Client: The target is an ArsR family transcriptional regulator from Pseudomonadota.
Target sequence: MVFSGDAAPPLRTGPRDPALRKARICYDHLAGEMGVRLFERMVQDRWLADDLSITTRGTAKLAEIGLSLADLPPSNRPMCRACLDWSQRRQHLAGRLGQAVLDRMLAQTWARRMPNSRVISFTPEGERRFNAWVG
Starting minibinder: MSELEEIIEYFGEDRIRRALERLERRIKEGGVKDIDDAYEMAFNEAHHVQIRAGKKSPRLLDLLARFLQAEVERMFKKYQ

Predicted structure:
């Protein structure tokens, strides 16, 4: 195993662009401030149990945005994962559900992926809908 | 003990080596748009290593992330 040296440079702790810090795609799921807010609400309001399984309340909340777990493509990936957000140093939702939720927000035009960028840009109406849904 | 020796002892050389291999593969495949993407990928990989090792130290996670970020910067420049 080879590294450049015995000491490492300072940690880069998130993108400098405020738009990327607010909401960005990380692999296939929502990261940044918006992603962290969503995950923390899911845990606090028990949409997810302690083991990250989806509760009856969680299923109902997902149905509010038209997301049915039965419609998800088959996958060997875990349904839910908690990932540490690079910029917020708090957790955001990953796994099959993380992908599905982001896809759903994009499909409902709450937000869009910016061209040639990882920014997820919410419209003012999309942000209101996100806030009403998440609480 | 050097910072490098510390992360090798804490996380295990094999886990770190495999993390570097995964990072290099991802960067060679061209799915990385800019250097901040590479830095985030390295940070996420460091967290993956910590989880797989059953470890929880925030300081040593950050230390591993620092080393992986340095390496992905070199990989990004090499393959971009």
């Amino acid at each position: 195993m080879v590294f450049s040296g015995d000491a490492a440079p300072p940690l880069r702790t998130g993108p400098r662009d405020p738009a990327l810090r607010k909401a960005r795609i990380c692999y296939d799921h929502l990261a940044g401030e918006m992603g962290v807010r969503l995950f923390e609400r899911m845990v606090q309001d028990r949409w997810l149990a302690d083991d990250l399984s989806i509760t009856t309340r969680g299923t109902a909340k997902l149905a509010e945005i038209g997301l049915s777990l039965a419609d998800l493509p088959p996958s060997n990936r875990p349904m839910c994962r908690a990932c540490l957000d690079w910029s917020q140093r708090r957790q955001h939702l990953a796994g099959r559900l993380g992908q599905a939720v982001l896809d759903r927000m994009l499909a409902q035009t709450w937000a869009r992926r910016m061209p040639n960028s990882r920014v997820i840009s919410f419209t003012p109406e999309g942000e209101r809908r996100f806030n009403a849904w998440v609480g | 003990m050097s910072e490098l020796e510390e992360i090798i002892e804490y996380f295990g050389e094999d886990r770190i080596r495999r993390a570097l291999e995964r990072l290099e593969r991802r960067i060679k495949e061209g799915g990385v748009k800019d250097i901040d993407d590479a830095y985030e990928m390295a940070f996420n990989e460091a967290h993956h290593v910590q989880i797989r090792a059953g470890k929880k130290s925030p300081r040593l996670l950050d230390l591993l992330a620092r080393f992986l970020q340095a390496e992905v910067e070199r990989m990004f420049k090499k393959y971009q």

Consultant: All structures and outcomes here are computed predictions, untested by experiment.

Client: Is Glu3→Asn + Asp36→Leu + Ala70→Tyr a gain-of-affinity mutant?

Consultant: No, predicted affinity drops. Asn3 gains a hydrogen bond to the backbone of target Asp6, and Tyr70 reaches target Phe3 as well as Pro9. But Leu36 only grazes target Pro15, where Asp36 packed, and binder Leu4 loses its backbone hydrogen bond to Asp6. No single swap can be blamed, and the starting design remains the current lead.

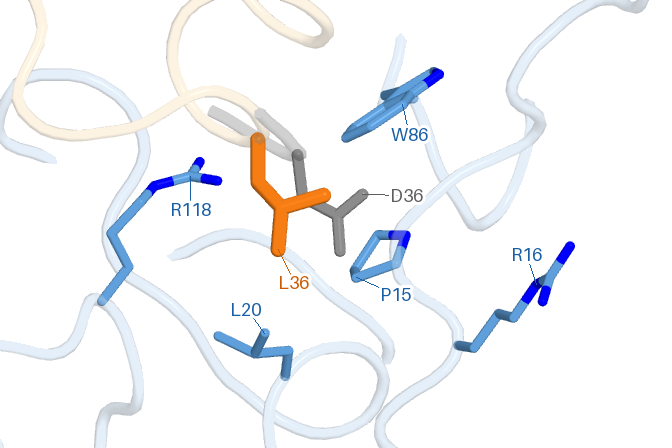
Asp36→Leu near target Pro15, Trp86 and Arg118, with the old side chain gray, the new one orange and target residues blue. Each close-up shows one of several predicted models, with close polar atoms joined by dashes; the description keeps to bonds found in a majority of the models.

Client: I'm planning Glu40→Arg + Phe43→Met + Ala65→Ile. What happens to binding?

Consultant: Predicted binding decreases sharply, leaving no reliable pose. In binder helix 3, Glu40 forms salt bridges with target Arg24 and Arg118, while Phe43 packs against target Leu84, Trp86 and Arg89. Arginine would bring like charges together and methionine removes the ring, so either could hurt. Ala65 hardly reaches the target.

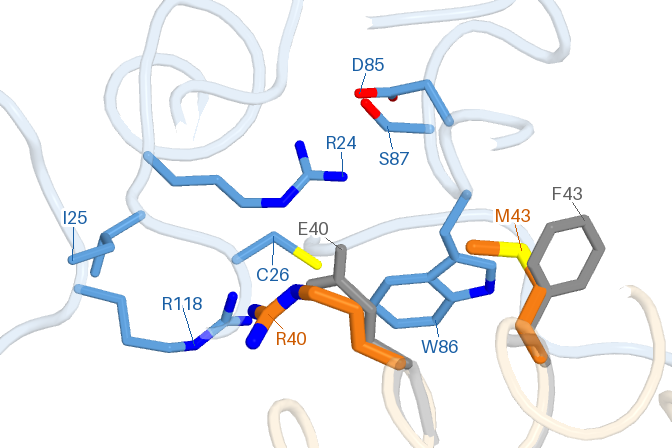
Glu40→Arg + Phe43→Met overlaid on the lead's pose, near target Arg24, Trp86 and Arg118.

Client: If we make Glu40→Gln + Glu71→Asp, do we lose affinity?

Consultant: Yes, predicted affinity falls steeply, and the binder cannot be placed with confidence. Gln40 keeps glutamate's shape but lacks the charge for salt bridges. In helix 4, the shorter Asp71 may miss the hydrogen bonds that Glu71 makes to the side chain and backbone of target Ser4.

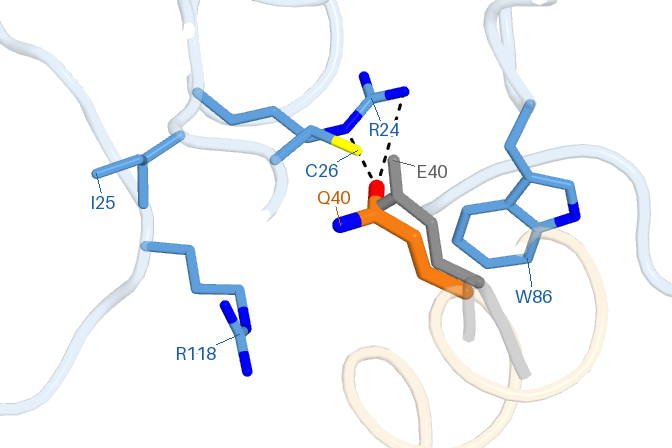
Glu40→Gln beside target Arg24, Trp86 and Arg118.

Client: Does Glu40→Ile + Asp62→Asn lose or gain affinity relative to the current lead?

Consultant: It is predicted to lose a great deal, with no dependable pose. Both swaps remove an acid paired with arginine: Glu40 with target Arg24 and Arg118, and Asp62 with target Arg89. Neither replacement can form a salt bridge.

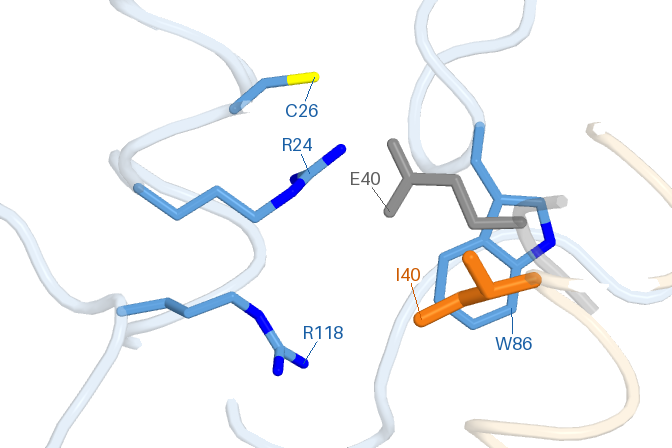
Glu40→Ile beside target Arg24, Cys26, Trp86 and Arg118.

Client: Would Glu40→Phe + Gln69→Met + Arg74→Lys improve affinity?

Consultant: No, modelled affinity is much lower and the pose is uncertain. Phenylalanine might stack on target Trp86 but cannot balance the arginines' charge. Met69 also gives up the amide with which Gln69 can hydrogen-bond to the backbone of target Arg12, and Lys74 may not reproduce Arg74's bond to target Ser4.

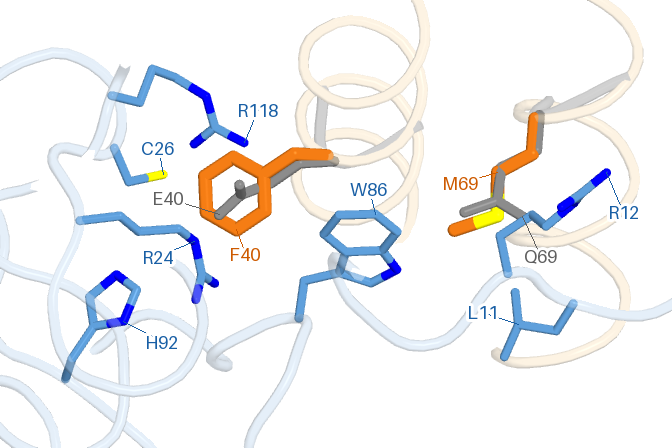
Glu40→Phe + Gln69→Met overlaid on the lead's pose, near target Arg12, Arg24, Trp86 and Arg118.

Client: What happens to binding with Ile16→Tyr + Glu40→Lys?

Consultant: It is expected to decrease greatly, and no clear binding mode emerges. Lys40 would face the target's arginines with a positive charge of its own. In helix 2, Ile16 packs against target Met1 and Phe3, where tyrosine may be too bulky.

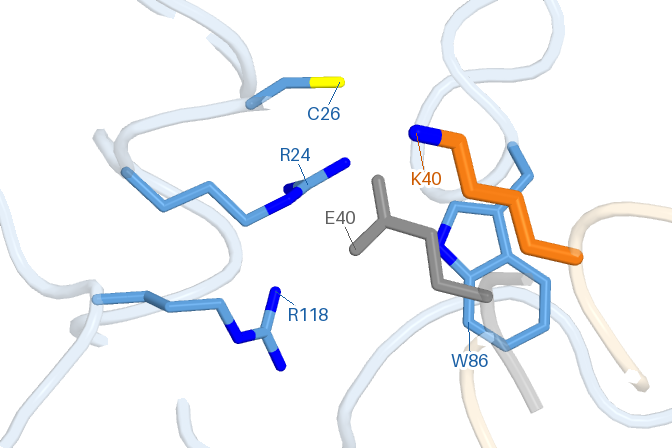
Glu40→Lys beside target Arg24, Trp86 and Arg118.

Client: Do we lose affinity with Ile8→Trp?

Consultant: Yes, predicted affinity falls. Ile8, in helix 1, rests against target Met1. The large indole may crowd that spot or disturb the binder's own packing, but without a trustworthy pose the cause stays open.

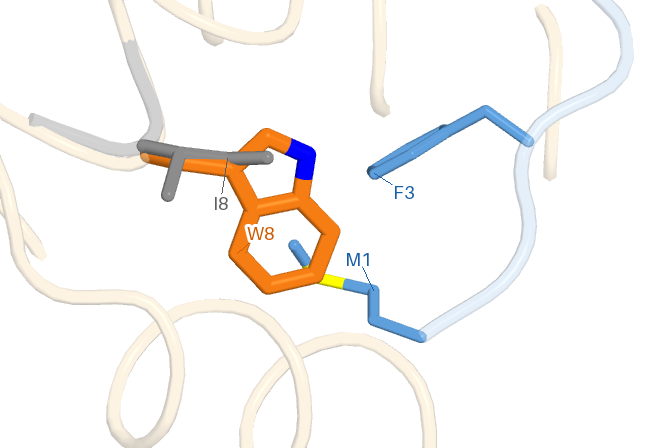
Ile8→Trp overlaid on the lead's pose, near target Met1 and Phe3.

Client: Does Leu4→Met + Glu40→Asp gain or lose against the current lead?

Consultant: It loses heavily in predicted affinity, with no convincing pose. Leu4 packs on target Phe3 and Asp6, and methionine could alter that fit. Asp40 keeps the charge but is a carbon shorter, so reach may matter too. Every Glu40 replacement so far fares badly, though always alongside other swaps. The starting design still leads.

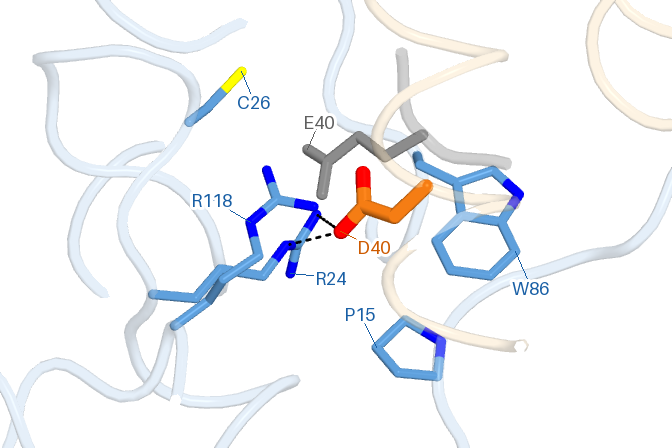
Glu40→Asp beside target Arg24, Trp86 and Arg118.

Client: Is His47→Trp + Phe67→Arg a gain-of-affinity mutant?

Consultant: Yes, predicted affinity improves, and this becomes the current lead. His47 packed only on target Leu84; Trp47 also covers Cys83 and hydrogen-bonds to the Ala82 backbone. Its broad ring and NH donor plausibly suit this strand. Arg67 keeps Phe67's packing on target Phe3, Ala7 and Ala8 but loses Asp6, so Trp47 seems the likelier contributor, though it is not isolated.

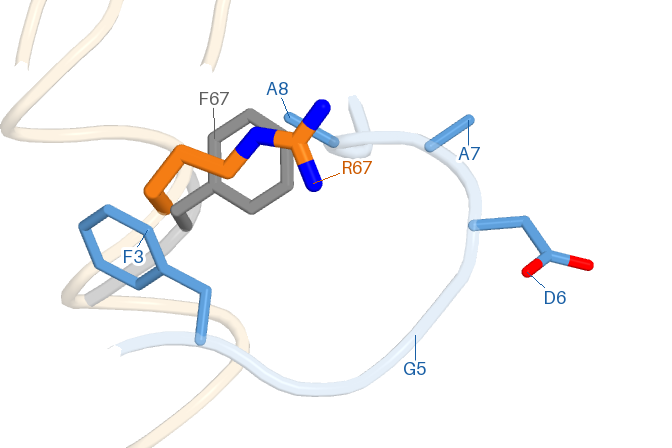
Phe67→Arg beside target Phe3, Asp6, Ala7 and Ala8.

Client: Suppose I introduce Trp47→Ile + Arg67→Phe. What happens to binding?

Consultant: Computed binding decreases sharply. Phe67 recovers the contact with target Asp6, but Ile47 touches only target Leu84, losing Cys83 and the Ala82 hydrogen bond. This suggests that a hydrophobic side chain alone is not enough at 47. The current lead keeps Trp47 and Arg67.

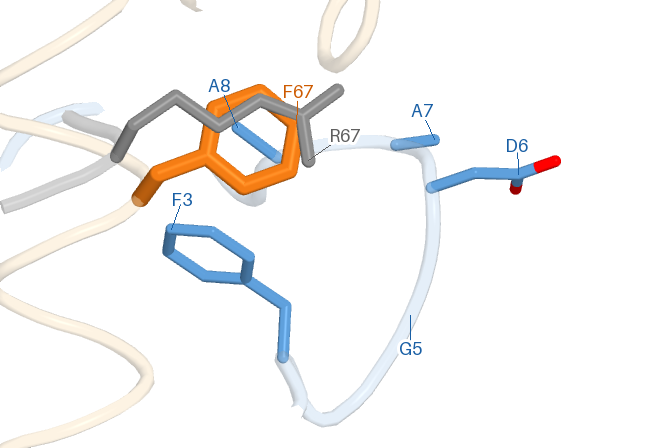
Arg67→Phe beside target Phe3, Asp6, Ala7 and Ala8.

Client: If we make Ile16→Leu + Phe43→Leu, does affinity suffer?

Consultant: Yes, severely in the prediction, and the pose becomes unreliable. In the current lead, Ile16 contacts target Val2 and Phe3, and Phe43 lies against target Leu11, Leu84, Trp86 and Arg89. Leucine probably fills that site less well than a flat ring, although the altered branching at 16 could also matter.

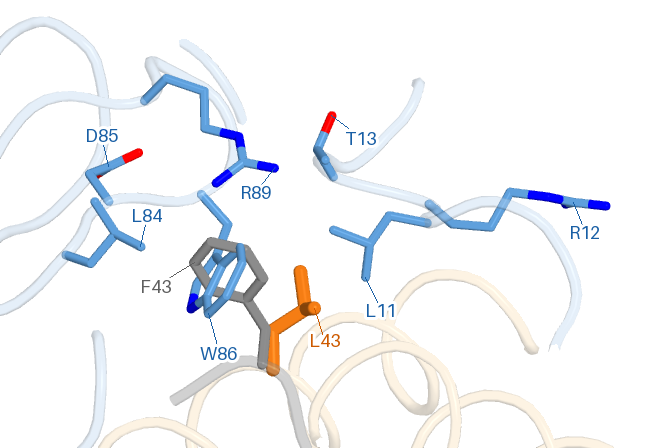
Phe43→Leu among target Leu11, Leu84, Trp86 and Arg89.

Client: Does Arg17→Leu + Asp62→Glu + Arg74→Ile lose or gain affinity?

Consultant: It loses predicted affinity. Leu17 picks up target Met1, and Glu62 packs on target Leu11, which Asp62 only brushes in the current lead. However, Ile74 cannot make Arg74's hydrogen bond to target Ser4, and binder Ile8, Glu13 and Ile16 lose target Val2. Those losses may outweigh the new packing.

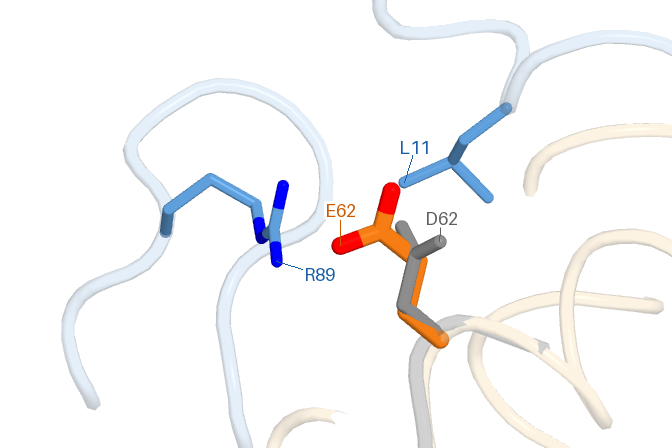
Asp62→Glu near target Leu11 and Arg89.

Client: Does Asp37→Glu + Met41→Thr + Arg67→Leu raise affinity?

Consultant: Yes, modelled affinity improves, and all three swaps carry forward. The contacts don't readily explain it. Glu37 still packs on target Arg118 but lacks Asp37's salt bridge, and neither residue at 41 steadily touches the target. Leu67 keeps target Phe3 and Ala8, perhaps suiting them better than a charged side chain, but drops Ala7. Nearby binder packing shifts from target Val2 to Met1.

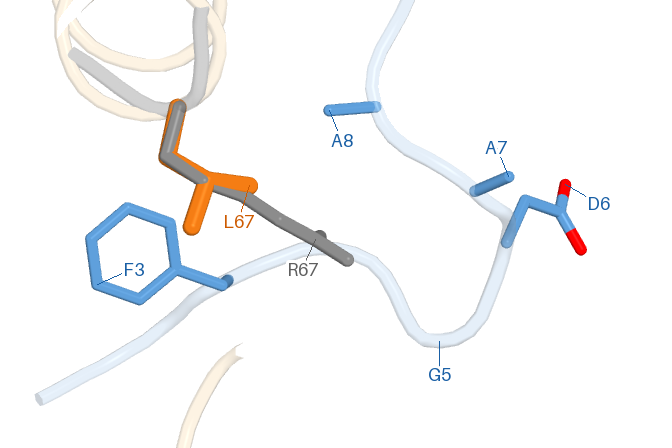
Arg67→Leu beside target Phe3, Ala7 and Ala8.

Client: I'm considering Ile16→Leu + Phe43→Met + Ala65→Leu. How does binding respond?

Consultant: Predicted binding drops drastically, with no credible pose. Met43 again removes the ring beside target Leu84 and Trp86. Leu16 reshapes a contact with target Met1, and Leu65 adds bulk near target Leu11. Phe43 looks important, but Ile16→Leu also recurs here, so their effects cannot be separated.

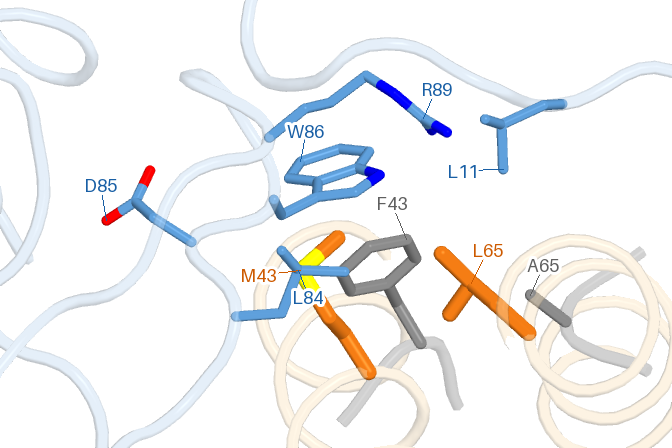
Phe43→Met + Ala65→Leu near target Leu11, Leu84, Trp86 and Arg89.

Client: Does Glu73→Ser cost us affinity?

Consultant: Yes, predicted affinity falls. Glu73 only skims target Arg12, and serine makes no lasting contact. Binder Phe43 also loses target Leu11, and binder Arg66 loses target Pro10. Glutamate may help by attracting Arg12 from a distance or by stabilizing helix 4, so it stays.

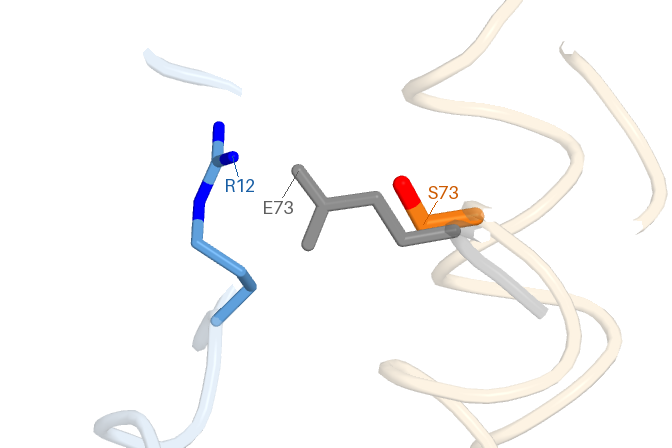
Glu73→Ser near target Arg12.

Client: Relative to the current lead, does Leu67→Tyr lose or gain?

Consultant: It gains predicted affinity and becomes the current lead. Leu67 touched target Phe3 and Ala8; Tyr67 adds Asp6 and Ala7 and hydrogen-bonds to the Asp6 backbone. It seems to combine phenylalanine's coverage of this loop with a polar anchor, and here the gain belongs to a single swap.

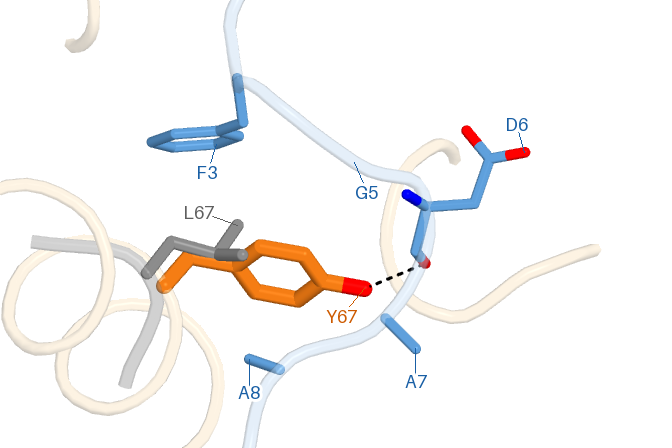
Leu67→Tyr beside target Phe3, Asp6, Ala7 and Ala8.

Client: Is Glu29→Arg + Glu45→Gln a gain-of-affinity mutant?

Consultant: Yes, predicted affinity improves, and both swaps are kept. Neither position, in helices 2 and 3, makes steady contact with the target before or after, so contacts cannot explain it. An effect on the binder's overall charge or fold is possible.

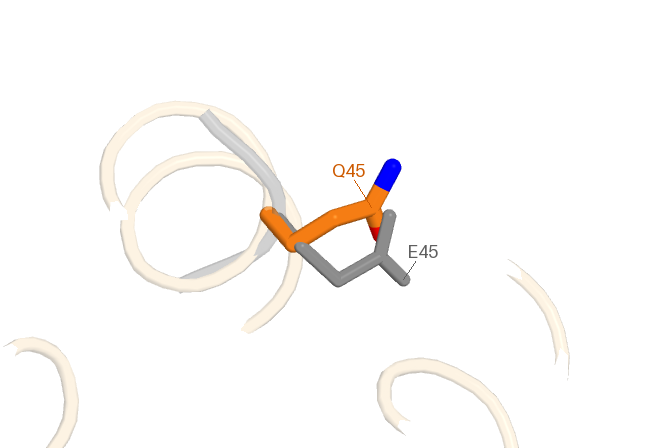
Glu45→Gln, with no target residue close enough to be drawn.

Client: Which design comes out best overall?

Consultant: That last mutant, which is predicted to bind far better than the start, with a confidently modelled interface. It carries Glu29→Arg + Asp37→Glu + Met41→Thr + Glu45→Gln + His47→Trp + Phe67→Tyr.
Final sequence: MSELEEIIEYFGEDRIRRALERLERRIKRGGVKDIDEAYETAFNQAWHVQIRAGKKSPRLLDLLARYLQAEVERMFKKYQ

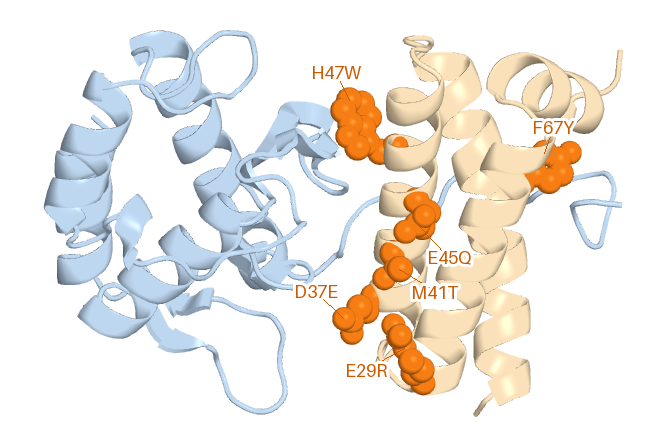
The final complex, with the target pale blue, the binder pale orange and side chains that differ from the start as orange spheres.

Client: What does this target want from a binder?

Consultant: On helix 3, the predictions favor glutamate at 40, pairing with target Arg24 and Arg118, and aromatics over the target's strand: Phe43 against Leu84, Trp86 and Arg89, and Trp47 against Cys83 and Leu84, bonded to the Ala82 backbone.

On helix 4, they favor side chains that hydrogen-bond to the target's N-terminal loop: Tyr67 to Asp6, Arg66 to Ala8 and Pro9, Gln69 to Arg12, and Glu71 to Ser4. Asp62 pairs with target Arg89, while aliphatic Leu4, Ile16 and Leu20 pack around target Phe3.

They argue against tryptophan at 8 and serine at 73, each tested alone. From combined swaps, they also disfavor changing the charge or length of Glu40 and replacing the rings at 43 or 47 with aliphatic side chains.